# Designing a minibinder against corrinoid adenosyltransferase

The target is corrinoid adenosyltransferase, or possibly one domain of it. The site combines helical surface, rich in charged side chains, with a largely nonpolar loop. A 90-residue minibinder meets it mainly through its second helix.

Target sequence: MVKIYTRGGDDGTTGLWYGGRVEKSGARPEAYGSVDEAGAALGLCRAAAKEDPELHDDLLRLQGELFVAGAQLATAPEAAERLDEGVSRVTEAMVERLEEDIDRYMDRVDLPPKFVIPGGTDLSARLDLARTAMRRAERRVVALKLAGELEDETVLRFVNRASDFLFAAARYADEPEPELFEGRG

Starting binder: MEEFIEEFKEIVDEFENATTHQELMMTYMRLKKLARQYKEDTDDGENKEFFEKLEEALKKYSVDLDDPEQRENLVNELREIVDDFEEEQS

Folding the sequences together gives this model.
Amino acid sequence: MVKIYTRGGDDGTTGLWYGGRVEKSGARPEAYGSVDEAGAALGLCRAAAKEDPELHDDLLRLQGELFVAGAQLATAPEAAERLDEGVSRVTEAMVERLEEDIDRYMDRVDLPPKFVIPGGTDLSARLDLARTAMRRAERRVVALKLAGELEDETVLRFVNRASDFLFAAARYADEPEPELFEGRG
Amino acid sequence: MEEFIEEFKEIVDEFENATTHQELMMTYMRLKKLARQYKEDTDDGENKEFFEKLEEALKKYSVDLDDPEQRENLVNELREIVDDFEEEQS
Repeated sequence: MVKIYTRGGDDGTTGLWYGGRVEKSGARPEAYGSVDEAGAALGLCRAAAKEDPELHDDLLRLQGELFVAGAQLATAPEAAERLDEGVSRVTEAMVERLEEDIDRYMDRVDLPPKFVIPGGTDLSARLDLARTAMRRAERRVVALKLAGELEDETVLRFVNRASDFLFAAARYADEPEPELFEGRG
Repeated sequence: MEEFIEEFKEIVDEFENATTHQELMMTYMRLKKLARQYKEDTDDGENKEFFEKLEEALKKYSVDLDDPEQRENLVNELREIVDDFEEEQS
């Protein structure tokens, strides 16, 4: 195993796992950096979900899976063979579990026909914020794909499904009759 | 089935006309939920296959919803599936 670590990033570059250096403002650091930010936002959600053990545990699992996604995104493309499934490589099983989670939470809530104003509960507000952070992370992973630097698109599907999960969880955690932008007819 | 088709078409119109990301996600999730619920409630194999086609189309485009061209492709595919089903019924 060959690793090239940064020397603190003084030259505006950073190292990748297993070698290589890239610009700190480049597409890859933006991707794994924004995944890190989304993980922190999930921490706020989980802290507010302690009295909902099922949601708490789902959020904790998602945070761990985001760590896996971040590790994968921080790995040099030529070193993709060294990724360890479920540790530093996102798997299709992780995506499928999120799809099952989405369906589970959606079955518990009726979706209003119009725009929901975030802030109905403390937990739902945090979930909506985490959702937007996850969507930002997704855009940065898309940028890697468009630059030809994303060899395994499973991580993109995972981040996409994670934002869908946070949408469903936010609606589940919201007040029964949420405030709607255009009001109720 | 007429109730499903009427409601589904209405939500597809709302999805096509969505102007914000939340509206887009809300209508997308409503389409997924409606198709899944009817698929789970039916014992008719032809109807089940129809709902599965709708679910497959929705899953196919799930990553691409921020792309206007891909949103248009999803709308066209959903309408084509519904139209084909309706023609088989007449």

All structures and binding changes here come from computation, with nothing measured in a lab. Each step mutates the best design so far and is compared with it. Mutated residues always belong to the binder, and the partners they contact belong to the target.

## Helix 2 and the target's loop

Q: Arg30 rests against the target's Leu111 and Pro113. Does R30K bind more tightly or more loosely?

A: Neither; predicted binding is about the same, so Arg30 stays. Lysine keeps Leu111 and trades Pro113 for a hydrogen bond to the Pro112 backbone, apparently an even exchange.

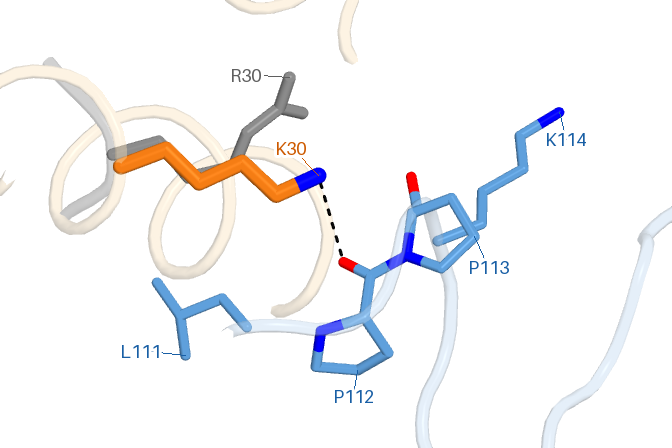
R30K beside Leu111, Pro112 and Pro113, with the old side chain gray, the new one orange and target residues blue. The close-ups each come from a single predicted structure, whose polar contacts are dashed; only those that persist from model to model count as bonds in the text.

Q: Gln22 lies against the target's Phe115 and Val116 and hydrogen-bonds to the Val116 backbone. Should I expect Q22K to boost binding?

A: No, expect a decline, and Gln22 stays. The complex cannot be modelled reliably, so the new contacts are unknown. A charged tip may suit this nonpolar stretch less well than an amide.

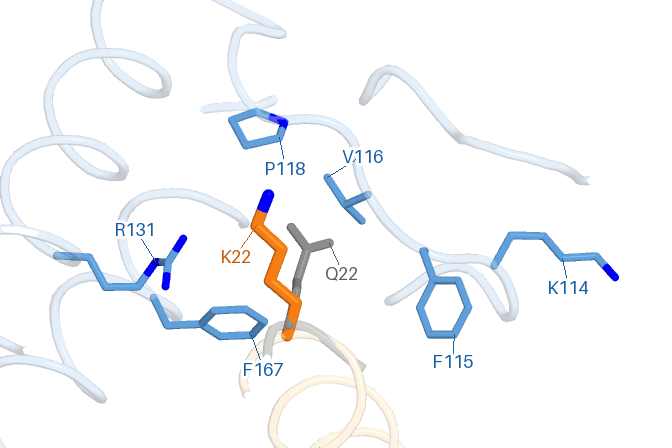
Q22K near the target's Phe115 and Val116.

Q: Lys33 hydrogen-bonds to the backbone of the target's Met106 and Val109 and forms a salt bridge with Asp110. Does K33G bring about stronger binding?

A: No, predicted binding weakens, and Lys33 stays. The binder's placement is again uncertain. Glycine has no side chain to make those bonds and may also loosen the helix.

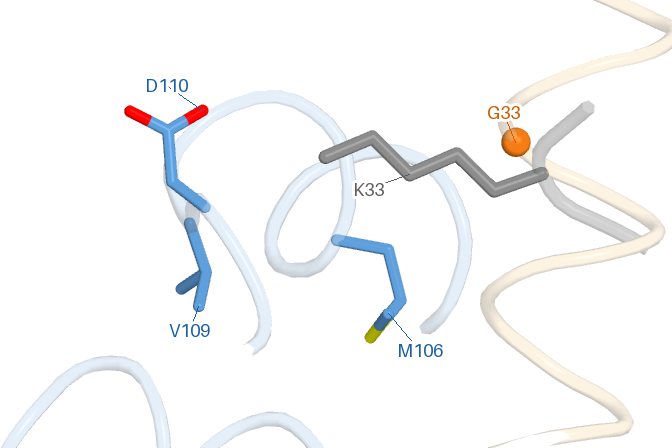
K33G with the target's Met106, Val109 and Asp110.

## Helix 2 and the target's helices

Q: Met25 packs against the target's Phe167. Is M25Q better, worse or the same?

A: Better, by prediction, and it is carried forward. Glutamine still touches Phe167 and adds hydrogen bonds to Arg131, Asp164 and the Ser163 backbone. Its amide both donates and accepts hydrogen bonds, which probably suits this polar pocket.

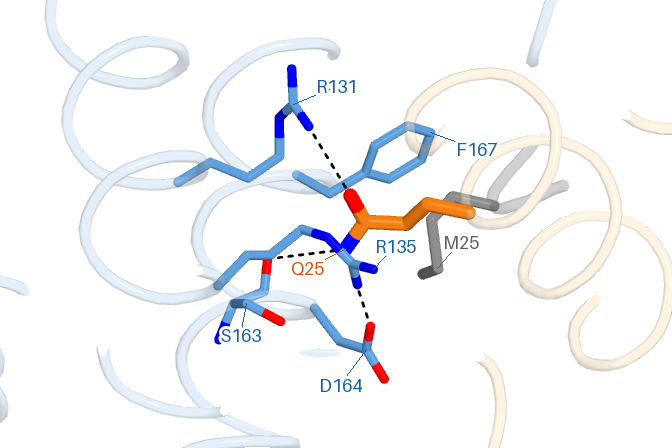
M25Q among the target's Arg131, Ser163, Asp164 and Phe167.

Q: Lys32 forms a salt bridge with the target's Asp164. Is K32R predicted to be an improvement?

A: Yes, an improvement, and it is kept. Arginine pairs with Glu99 and Asp103 instead, bonds to the Glu99 backbone and lies against Ile102. Its broad charged end can span both acids, which seems to outweigh repulsion from nearby Arg161.

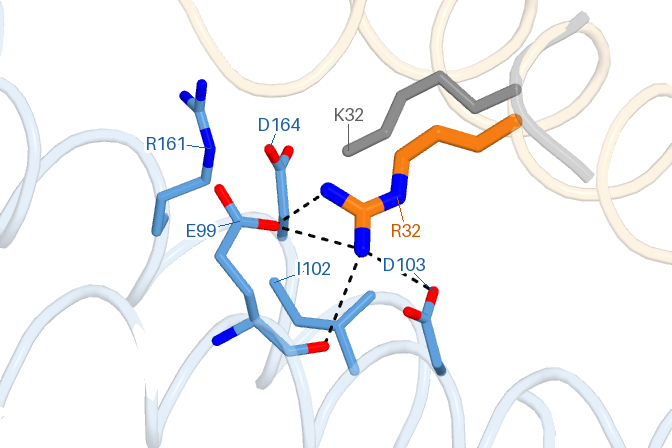
K32R with the target's Glu99, Ile102, Asp103, Arg161 and Asp164.

## Helix 3 and the following loop

Q: Leu58, in helix 3, only grazes the target's Arg161. Is L58F positive, negative or null for affinity?

A: Strongly negative, the prediction says, so it is dropped. Phenylalanine also just brushes Arg161, while the binder's Arg32 loses Glu99 and Ile102. The bulky ring may disturb how the binder's helices sit together.

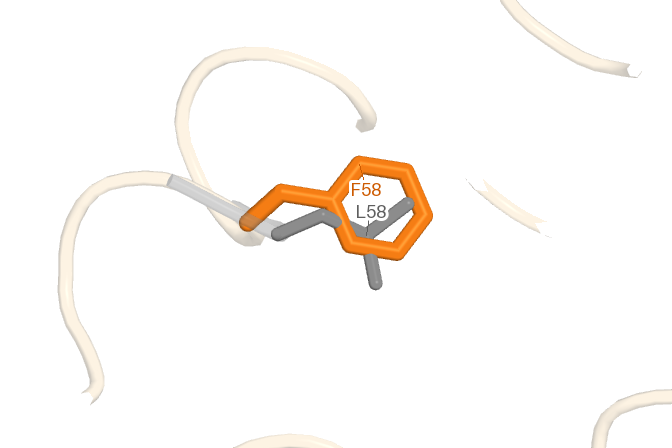
L58F, with no target residue close enough to be drawn.

Q: Asp67, in the loop after helix 3, forms a salt bridge with the target's Lys145. Does D67E tighten or loosen binding?

A: Neither, as modelled, and Asp67 stays. Glutamate keeps the bridge and also touches Val142, suggesting that either acid serves.

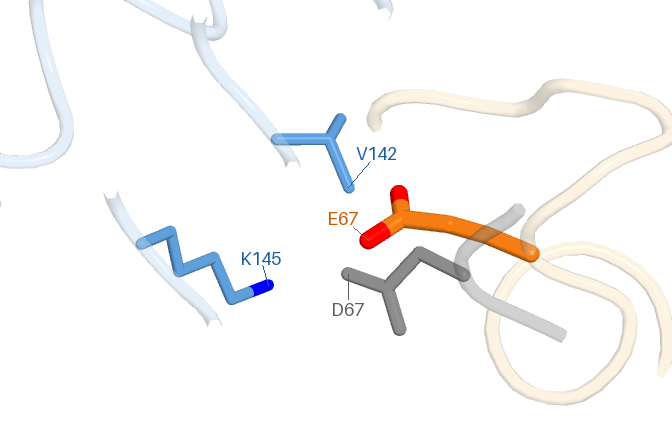
D67E next to the target's Val142 and Lys145.

## Across helices 2 and 3

Q: Gln25 hydrogen-bonds to the target's Arg131, Ser163 and Asp164 and touches Phe167. Should I expect a boost from Q25A?

A: No, a decline is predicted, so Gln25 stays. Alanine retains only Phe167, which supports the idea that glutamine's advantage lies in its hydrogen bonds.

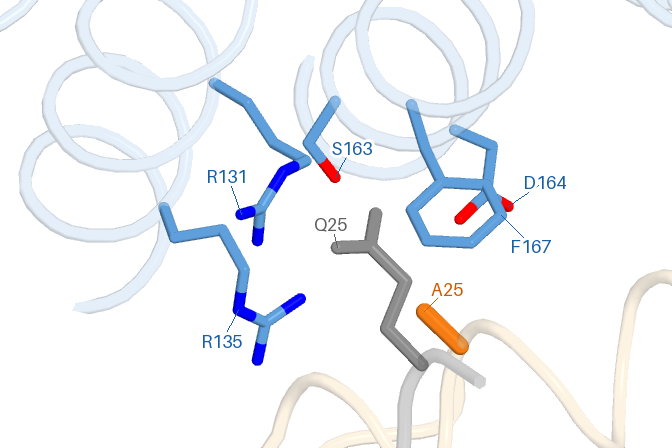
Q25A among the target's Arg131, Ser163, Asp164 and Phe167.

Q: Lys59, in helix 3, lies against the target's Glu99, pairs with Asp103 and bonds through its backbone to Arg161. Does K59P strengthen binding?

A: No, predicted binding weakens sharply, and Lys59 stays. Proline makes only glancing contact with Arg161, and the binder's Arg32 loses its bridge to Glu99. Lost charge and a distorted helix could both contribute.

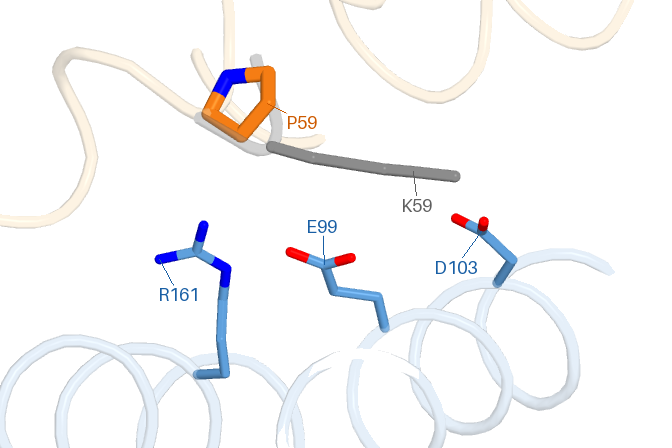
K59P with the target's Glu99, Asp103 and Arg161.

Q: Met26, in helix 2, now touches just the target's Phe167. Is M26Y better, worse or the same?

A: It is computed to be better and is carried forward. Tyrosine keeps Phe167, spreads over Leu111, Pro113, Lys114 and Phe115, and hydrogen-bonds to the backbone of Pro112 and Lys114. A ring with a polar tip seems well matched to a greasy loop with exposed backbone.

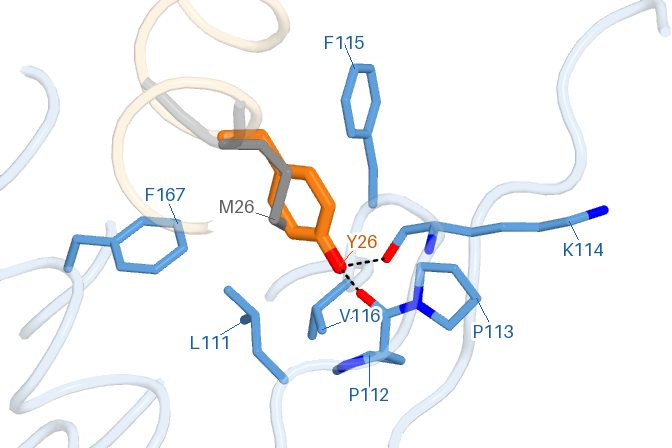
M26Y with the target's loop from Leu111 to Val116 and with Phe167.

Q: Gln25 bonds into the target's Arg131 pocket, Lys59 pairs with Asp103, and Asp67 with Lys145. Are Q25I, K59Y and D67I together predicted to be an improvement?

A: No, a large step backward, and all are dropped. Ile25 keeps only Phe167, Tyr59 hydrogen-bonds to Glu99 but loses Asp103, and Ile67 has no lasting partner. Each gives up polar contacts, so none can be blamed alone.

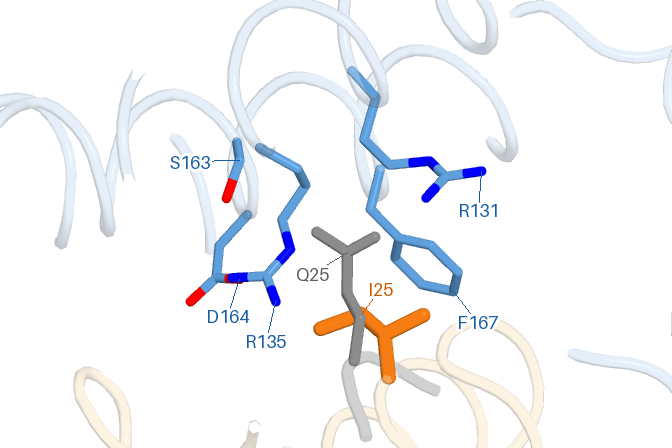
Q25I among the target's Arg131, Ser163, Asp164 and Phe167.

Q: His21, in helix 2, rests against the target's Arg139, while Lys59 and Asp67 hold the same salt bridges. How do H21D, K59E and D67Q together rate for affinity?

A: Null, by prediction, so none is adopted here. Asp21 pairs with Arg135 and Arg139. Glu59 pairs with Arg161 but sits near the like-charged Glu99, and Gln67 gives up Lys145 and hardly reaches Leu146. Gains and losses may cancel.

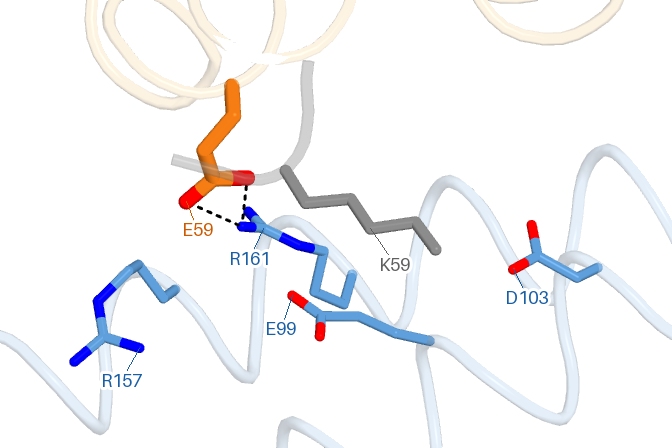
K59E with the target's Glu99, Asp103, Arg157 and Arg161.

## Helix 3 and other binder surfaces

Q: Lys59 contacts the target's Glu99, Asp103 and Arg161. Does K59E alone bind more tightly or more loosely?

A: Much more loosely, as modelled, so Lys59 stays. Glutamate bridges to Arg161 but brings negative charge near Glu99, and the binder's Arg32 loses its bridge to that acid. This suggests that H21D, D67Q or both offset the cost in the previous step.

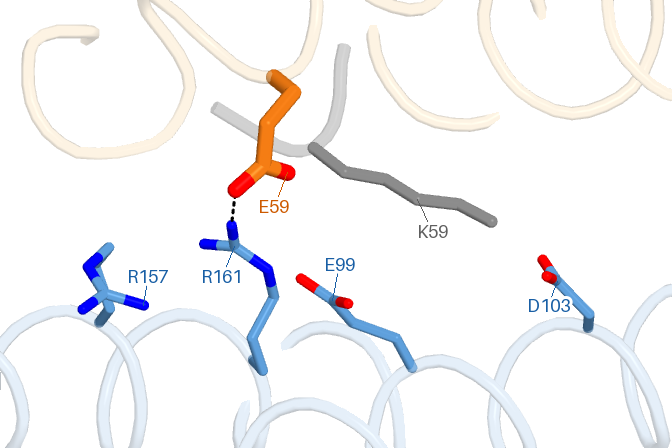
K59E near the target's Glu99, Asp103, Arg157 and Arg161.

Q: Lys59 pairs with the target's Asp103, Lys60 skims Arg157 and Arg161, and Asn76, in helix 4, has no regular contact. Should I expect a boost from K59E, K60E and N76D together?

A: No, expect a steep decline; the set is discarded. Glu59 sits near both Glu99 and Asp103, Glu60 only skims Arg161, and Asp76 finds no partner. Repulsion at position 59 could be enough to explain it.

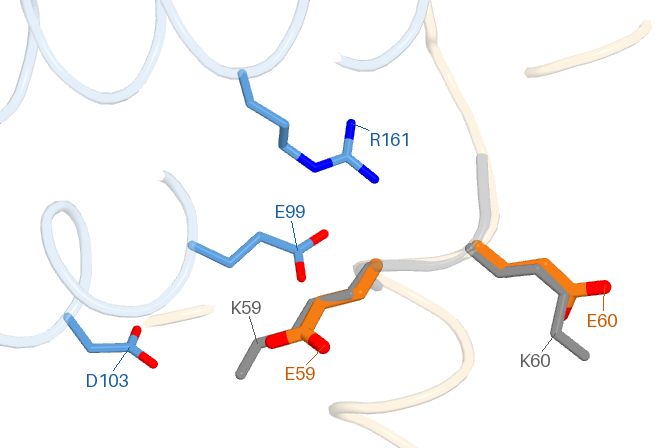
K59E and K60E with the target's Glu99, Asp103 and Arg161.

Q: Phe15, in helix 1, has no stable target contact, while Arg32 and Lys59 both engage the target's Glu99 and Asp103. Do F15L, R32Y and K59E bring about stronger binding?

A: No, predicted binding is far weaker, and none is kept. Leu15 remains off the interface, Tyr32 hydrogen-bonds to Asp103 without a salt bridge, and Glu59 again pairs with Arg161 close to Glu99. The acidic patch loses positive partners, but K59E does badly by itself, so the other mutations' effects are unclear.

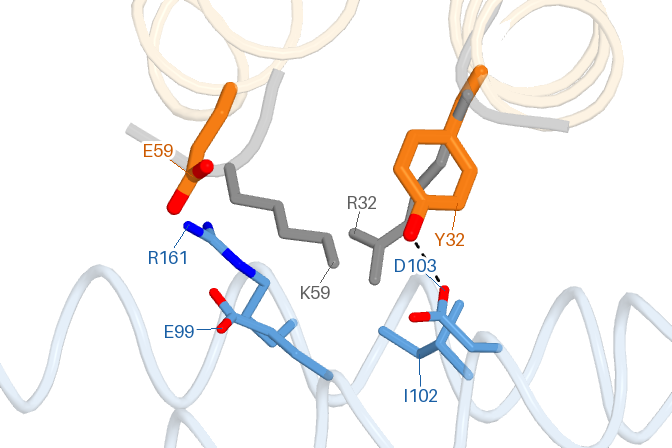
R32Y and K59E with the target's Glu99, Ile102, Asp103 and Arg161.

Q: His21 touches the target's Arg139, Tyr28 in helix 2 touches Asp164, and the Leu58 backbone bonds to Arg161. Are H21D, Y28K and L58M together better, worse or the same?

A: Better, by prediction, and all three are carried forward. Asp21 forms a salt bridge with Arg135. Lys28 pairs with Asp164 and hydrogen-bonds to Asn160, despite the like charges of nearby Arg135 and Arg161. Met58 keeps the backbone bond. The new charge pairs plausibly help, though no mutation can be credited separately.

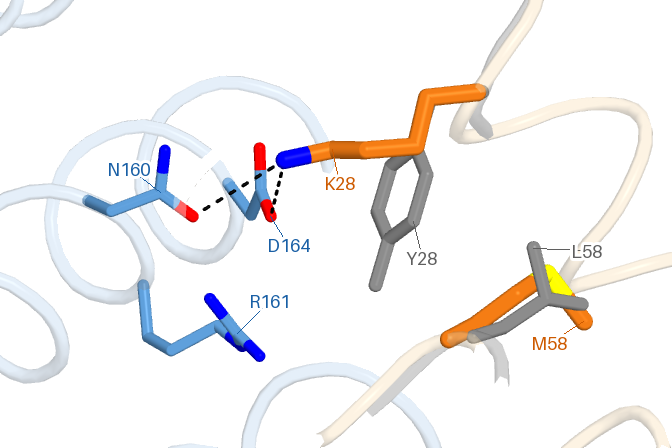
Y28K and L58M with the target's Asn160, Arg161 and Asp164.

Q: Asn76 makes no consistent contact with the target. Is N76D alone predicted to be an improvement?

A: No, roughly equal, and Asn76 stays. Aspartate also finds no partner, which probably explains the lack of change.

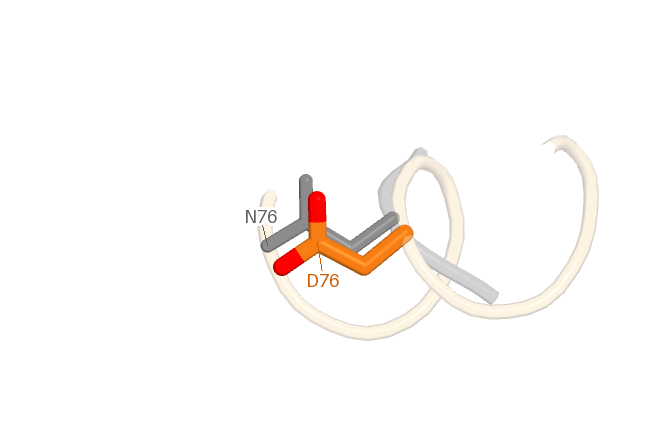
N76D, with no target residue near enough to be drawn.

## The whole interface

The best design overall carries H21D, M25Q, M26Y, Y28K, K32R and L58M. It is predicted to bind far better than the starting binder, with a confidently modelled interface.

Final binder: MEEFIEEFKEIVDEFENATTDQELQYTKMRLRKLARQYKEDTDDGENKEFFEKLEEAMKKYSVDLDDPEQRENLVNELREIVDDFEEEQS

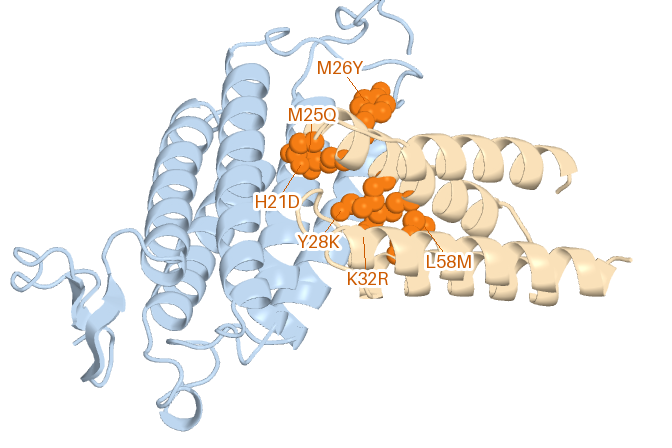
The final complex, with the target pale blue, the binder pale orange and side chains that differ from the start as orange spheres.

The predictions favor a binder whose helix 2 carries the interface. Position 25 wants an amide for the target's Arg131, Ser163 and Asp164. Position 26 wants a polar-tipped aromatic for the loop and Phe167. Arginine at 32 and lysine at 59 suit the acidic patch of Glu99 and Asp103, and the binder's Gln22 and Lys33 are worth keeping against the loop.

An acid at 21 facing the target's Arg135 and a lysine at 28 facing Asp164 look favorable, though they are supported only in combination. Positions 30, 67 and 76 tolerate the similar residues tried. The predictions argue against lysine at 22, alanine at 25, glycine at 33, phenylalanine at 58, and proline or an uncompensated acid at 59.